Client: The target is the PH domain of human pleckstrin-2: TVVKQGYLAKQGHKRKNWKVRRFVLRKDPAFLHYYDPSKEENRPVGGFSLRGSLVSALEDNGVPTGVKGNVQGNLFKVITKDDTHYYIQASSKAERAEWIEAIKKLT

The starting design is a 65-residue minibinder: MSREAVEKMKKQIEEEYEAASTMNEYLDLYFKFAKKIDQQFANHPKMAREVFRKLQEAFEKRINQ

Predicted starting complex, target first:
């Protein structure tokens, strides 16, 4: 069941470059999928389970070394149960808060 | 119905990305146009995907240099 969807920028794991994806937050099971908006939504680019995950806002002064991008106030991260770190940017601080709240309800 | 709308928005994307110079501007433009595509092409998914392809191209050309 889809509980939230929208556009978020996600840092790539290999090249640490930013890409914008259409994110879909699902429940039962709690899962985040992300899609290339230029393609049909029958095959996600990727996704991860939210079970056992942690989500937190990142403040401008707390952004880790090596996180690329020139954005401020709208960055958050999700750490999965298997210790994978996803760095994500919303379009605004308000949208970041909405996504964090929605994800926390499922974790 | 809206081949003209597709080409007009693709031209706007090109023009605004050409005028931008910072990573913050490139991201802001993506979010702005993504919303516009969803609004304008809500019932036209093939056209939306075409315009998203242009948007992705313009963004990645500049953000990745």

How does it sit?

Consultant: All structures and binding changes here are computed, not measured. On the binder's second helix, M23, N24 and L27 meet the target's G69–V71 loop, Y30 touches target V20, and F31, A34 and D38 gather around target Y7. From the third helix, R49 and F52 meet the target's P37–E40 loop, and F59 touches V20.

Client: Binder F52 rests against target Y7, P37 and S38. Does F52M favor or disfavor complex formation?

Consultant: It is predicted to disfavor it strongly. Methionine loses Y7, the binder shifts, and its D38 no longer hydrogen-bonds to Y7. The ring probably braces this patch.

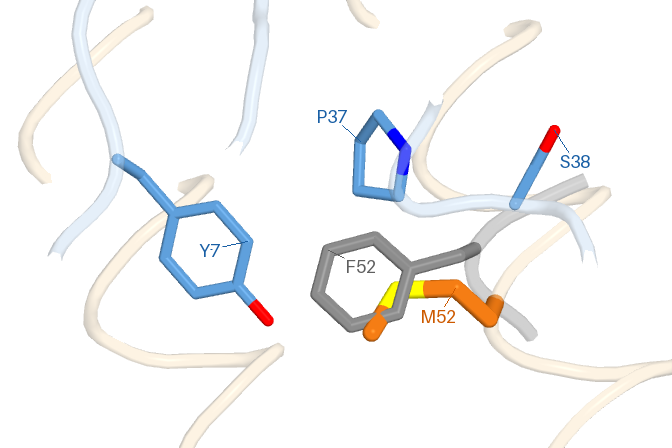
F52M beside target Y7, P37 and S38, with the old side chain gray, the new one orange and target residues blue. Dashes in these pictures mark polar contacts in a single prediction; the description keeps to bonds found in a majority of the models.

Client: Binder R49 lies along target S38–E40, forming a salt bridge with E40. Could R49N cost some grip?

Consultant: Yes, the predicted grip loosens sharply, and no reliable pose emerges. Asparagine probably lacks the necessary reach and charge.

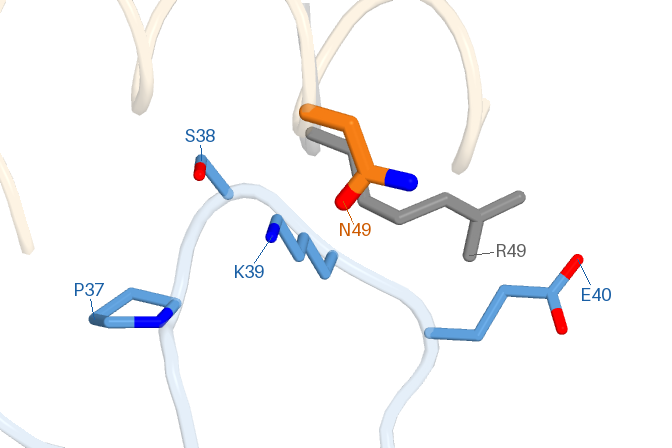
R49N beside target P37 through E40.

Client: Binder M23 touches target G69. How does predicted affinity change with M23F?

Consultant: It rises. Phenylalanine keeps G69 and adds target W18 and K68, while binder L27, Q56 and N64 also gain contacts, suggesting better overall seating. This becomes the best design so far.

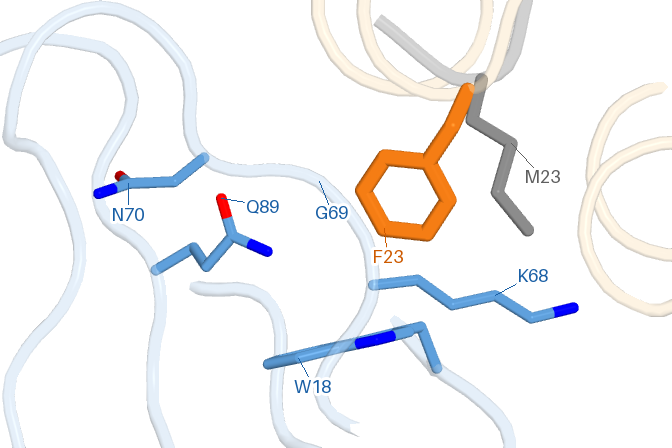
M23F beside target W18, K68 and G69.

Client: Binder K10 has no lasting contact, Q56 hydrogen-bonds to target D36 and S38, and E60 grazes target K19. Would adding K10I, Q56N and E60D help or hurt?

Consultant: Help, by prediction. I10 stays off the interface, N56 keeps both hydrogen bonds, and D60 forms a salt bridge with K19. That bridge may contribute, though no mutation is isolated. All three join M23F in the best design so far, the base for what follows.

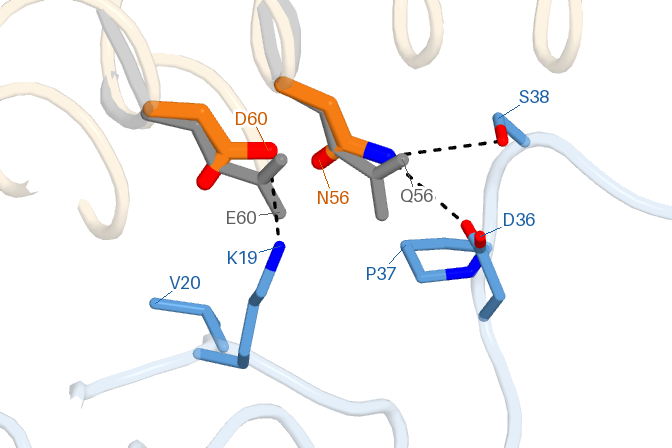
Q56N and E60D beside target K19, D36 and S38.

Client: Binder V51, in the third helix, has no stable target contact. Which way does V51I shift affinity?

Consultant: Neither way; predicted affinity is about the same. Isoleucine doesn't engage the target either, and V51 stays.

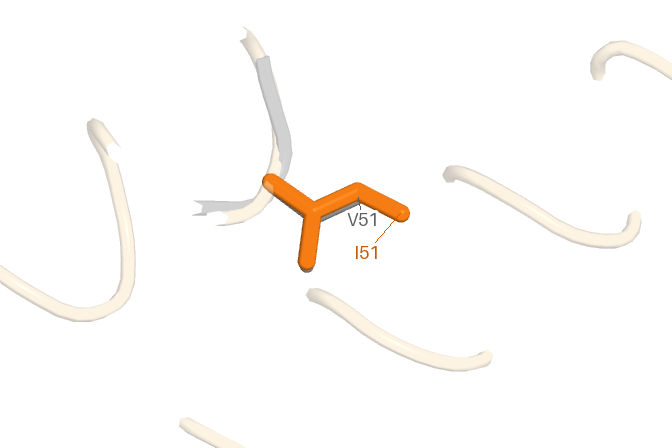
V51I, with no target residue close enough to draw.

Client: Binder F23 contacts target W18 and G69, F52 contacts Y7, P37 and S38, and I63 brushes W18. Do F23V, F52Q and I63V together favor complex formation?

Consultant: They strongly disfavor it in the prediction. V23 only skims G69, V63 still brushes W18, and Q52 loses Y7. That loss echoes F52M, though the blame may be shared.

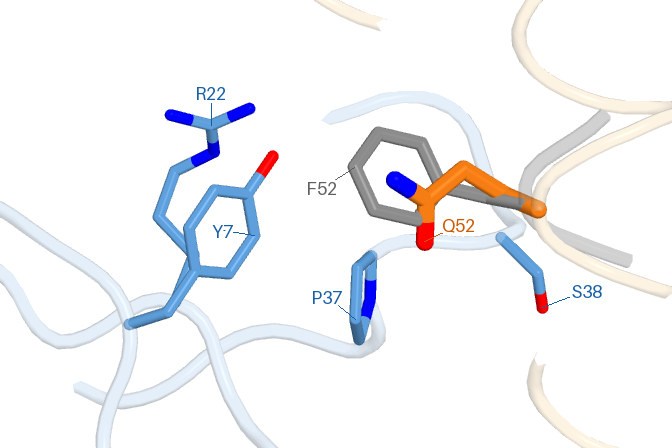
F52Q beside target Y7, P37 and S38.

Client: Binder N43 sits in a loop, off the interface. Could N43D loosen the grip?

Consultant: No, the modelled grip stays much as before, probably because the new charge finds no target partner.

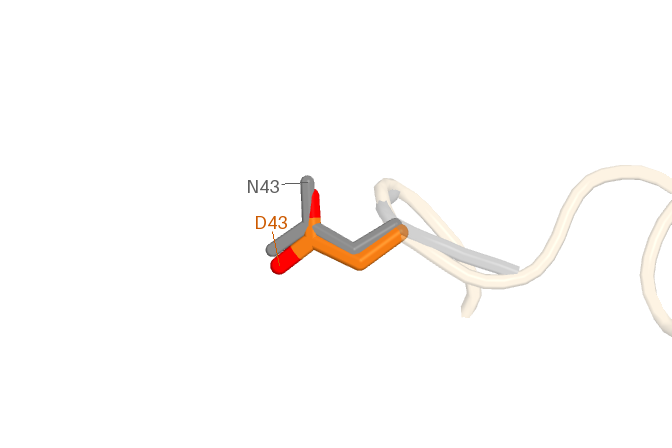
N43D, with no target residue in drawing range.

Client: Binder L29, in the second helix, makes no lasting target contact. Describe the effect of L29I.

Consultant: Predicted affinity holds steady. Isoleucine is similarly hydrophobic and likewise stays clear of the target.

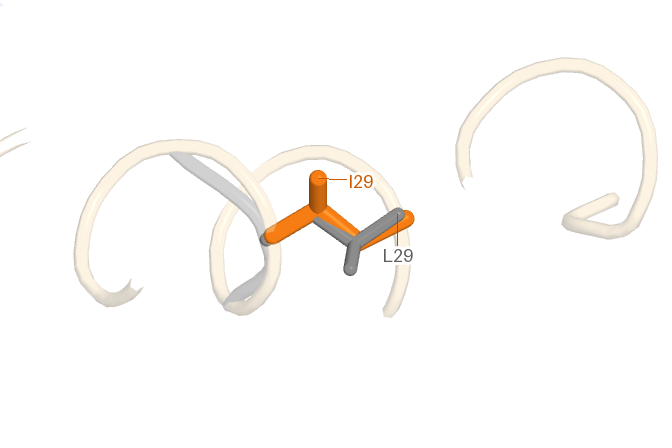
L29I, with no target residue near enough to show.

Client: Binder Y30 touches target V20, R49 pairs with E40, and N64 grazes N17. Would Y30M, R49Y and N64L help or hurt?

Consultant: They are expected to hurt considerably. M30 keeps V20, L64 settles against N17, and Y49 still lines the loop but loses the salt bridge. Binder N24 and N56 each lose a hydrogen bond too. Alongside R49N, this suggests that position 49 needs its charge, without proving it.

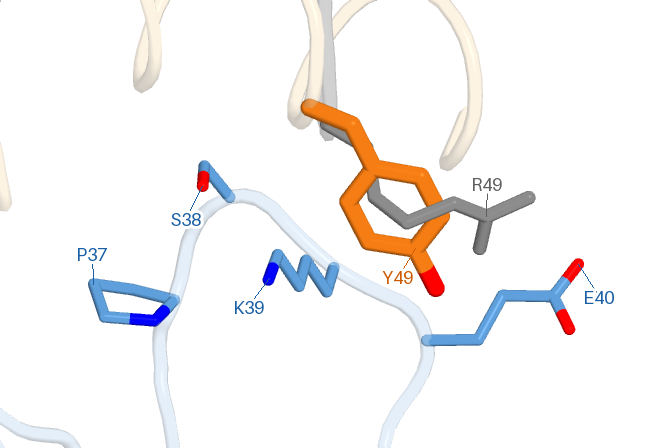
R49Y beside target P37 through E40.

Client: Binder F23 leans on target W18 and G69. Predict which way F23K moves affinity.

Consultant: Computed affinity hardly moves. Lysine makes no stable contact, and binder N24 and L27 lose contacts as well. The contacts don't explain this tolerance, given the earlier gain from M23F. F23 stays.

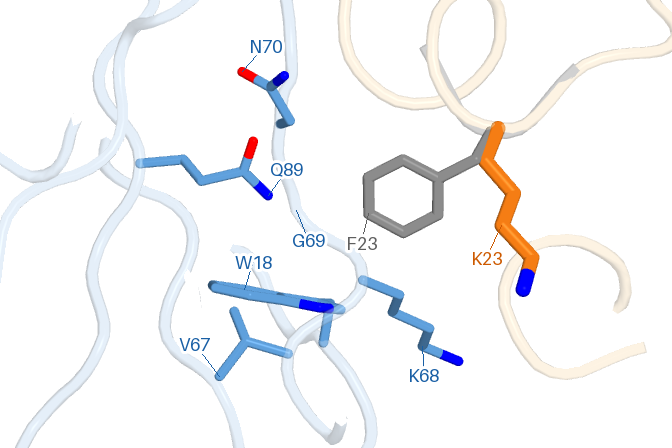
F23K beside target W18 and G69.

Client: Binder N24 hydrogen-bonds to the backbone of target N70. Is complex formation favored or disfavored by N24Q?

Consultant: Neither, as modelled. Glutamine gives up the bond and only skims target G69, V71, Q72 and N74, so that bond seems dispensable.

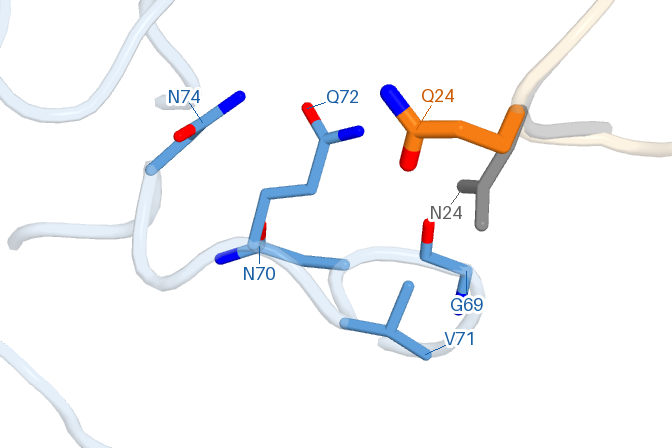
N24Q beside target G69 through Q72 and N74.

Client: Binder R3 and K8, in the first helix, and A42, in a loop, lack steady target contacts. Could R3Q, K8A and A42P cost any grip?

Consultant: No, the predicted grip is essentially unchanged, presumably because all three remain outside the interface.

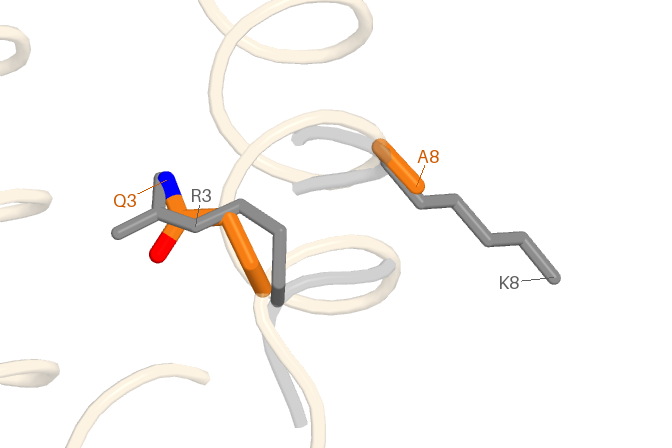
R3Q and K8A, with no target residue close enough to draw.

Client: Binder F59 now lightly touches target W18 and V20. What does F59H do to predicted affinity?

Consultant: It falls. Histidine holds neither contact, and binder N24 loses its hydrogen bond. Even light coverage by a nonpolar ring may be useful here.

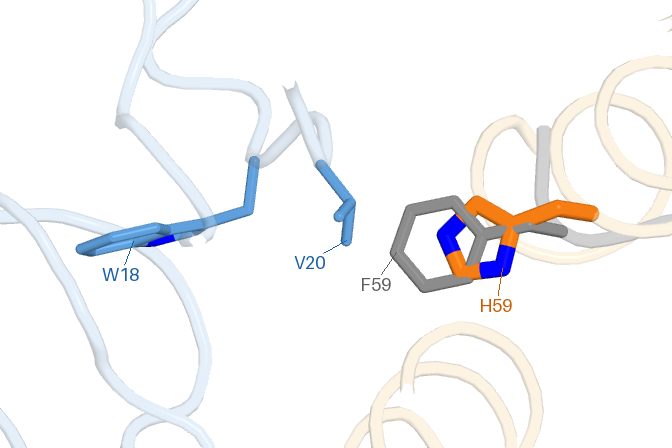
F59H beside target W18 and V20.

Client: Binder D38 touches and hydrogen-bonds to target Y7. Would D38V help or hurt?

Consultant: Hurt, according to the prediction. Valine still touches Y7 but cannot bond to its hydroxyl, which likely explains the decline.

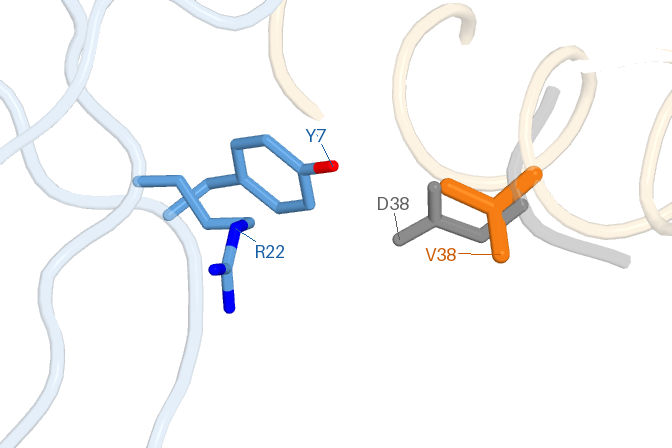
D38V beside target Y7 and R22.

Client: Returning to binder N24 and its bond to target N70, which way does N24D shift affinity?

Consultant: Neither way; expected affinity is about level. Aspartate merely brushes target G69 and N70, again suggesting that the bond adds little.

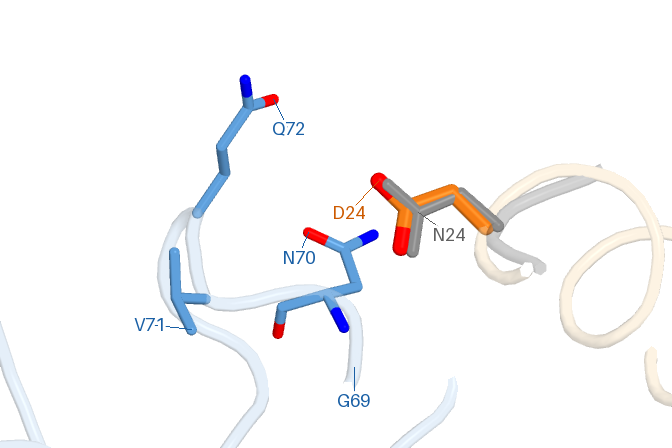
N24D beside target G69 through Q72.

Client: Binder L27 now sits against target A9 and Q89, F52 against Y7, P37 and S38, and R53 grazes S38. Do L27I, F52S and R53K favor or disfavor the complex?

Consultant: It is predicted to be heavily disfavored, with no trustworthy pose to read contacts from. Losing the F52 ring is a plausible cause, but the other mutations may contribute.

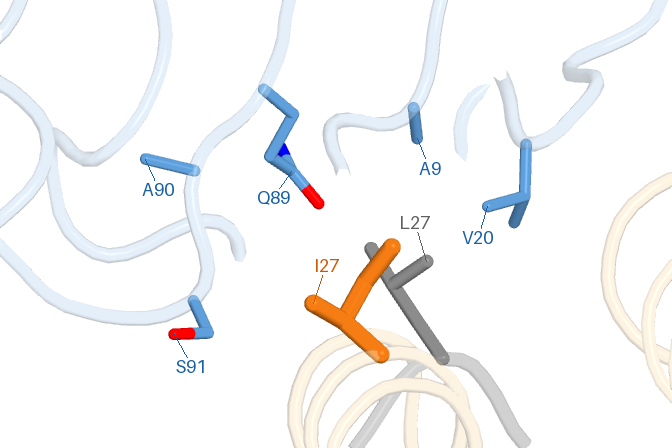
L27I beside target A9 and Q89.

Client: Binder F23 meets target W18 and G69, L27 meets A9 and Q89, and F59 skims W18 and V20. Could F23I, L27M and F59R weaken the grip?

Consultant: No, the computed grip stays about as before. I23 disengages, while M27 keeps both partners and adds W18. R59 touches target K19 despite their like charges, and binder K35 gains a hydrogen bond to target S91. Gains and losses may cancel, and the set is not kept.

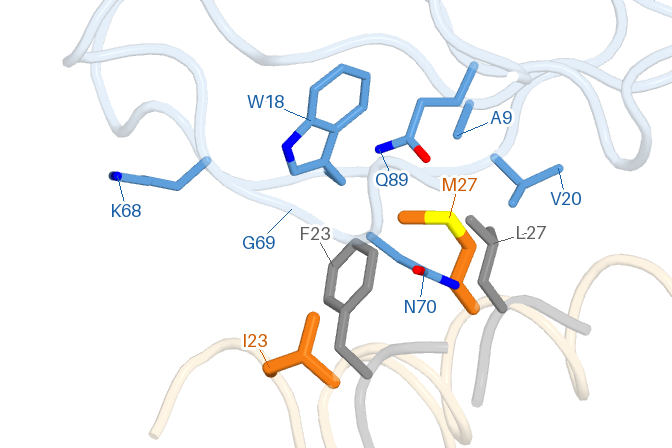
L27M and F23I beside target A9, W18, G69 and Q89.

Client: Binder A34 touches target Y7, D60 pairs with K19, and N64 brushes N17. Describe the change with A34V, D60A and N64I.

Consultant: Predicted affinity falls steeply. V34 still touches Y7, but A60 and I64 lose their partners, and binder N24 and L27 shed contacts. The missing salt bridge or crowding by valine could each be responsible.

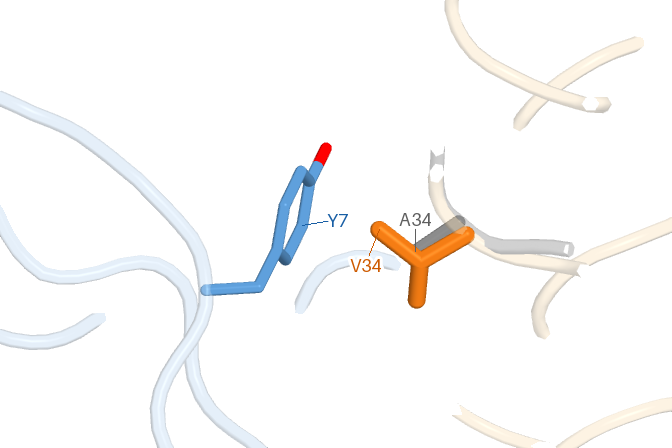
A34V beside target Y7.

Client: Binder L27 contacts target A9 and Q89, Y30 covers V20, and D60 pairs with K19. Would L27I, Y30N and D60Y help or hurt?

Consultant: They are predicted to hurt badly, leaving no dependable pose. Poorer hydrophobic packing and the loss of K19's acidic partner are plausible reasons that cannot be separated here.

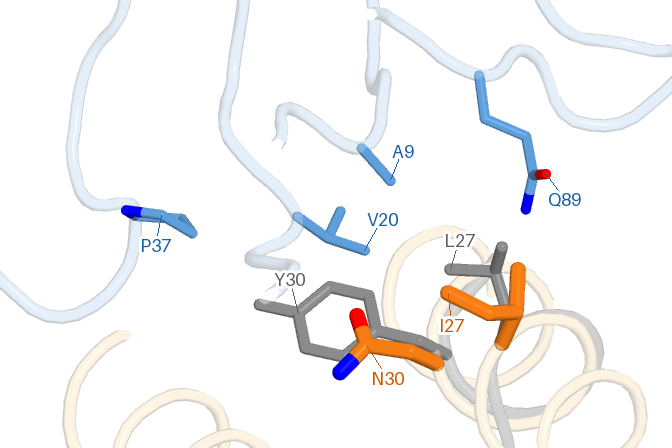
L27I and Y30N beside target A9, V20 and Q89.

Client: Which design is best overall?

Consultant: The one carrying K10I, M23F, Q56N and E60D, which has a confidently modelled interface and is predicted to bind far better than the start: MSREAVEKMIKQIEEEYEAASTFNEYLDLYFKFAKKIDQQFANHPKMAREVFRKLNEAFDKRINQ

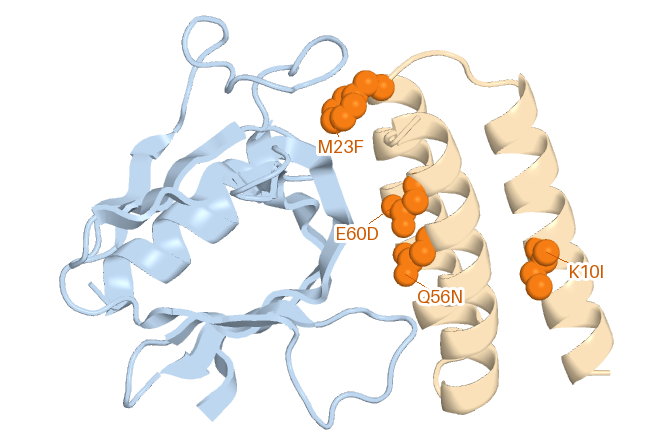
The whole final complex, with the target pale blue, the binder pale orange and side chains that differ from the start as orange spheres.

Client: What does this target want from a binder?

Consultant: The predictions favor surrounding target Y7 with an aromatic ring at binder position 52 and a hydrogen-bonding aspartate at 38. Binder F31 and the small A34 complete that patch, while L27 and Y30 supply hydrophobic contact with target A9 and V20, though none of these four is varied alone.

They also favor complementary charges, with binder R49 facing target E40 and, on evidence from combined mutations only, binder D60 facing target K19. The binder's polar N56 suits target D36 and S38. Phenylalanine beats methionine at binder position 23, although lysine does about as well as phenylalanine.

Avoid removing the ring at 52, neutralizing 38, 49 or 60, or placing histidine at 59. The substitutions at 24, and those confined to positions off the interface, make little predicted difference.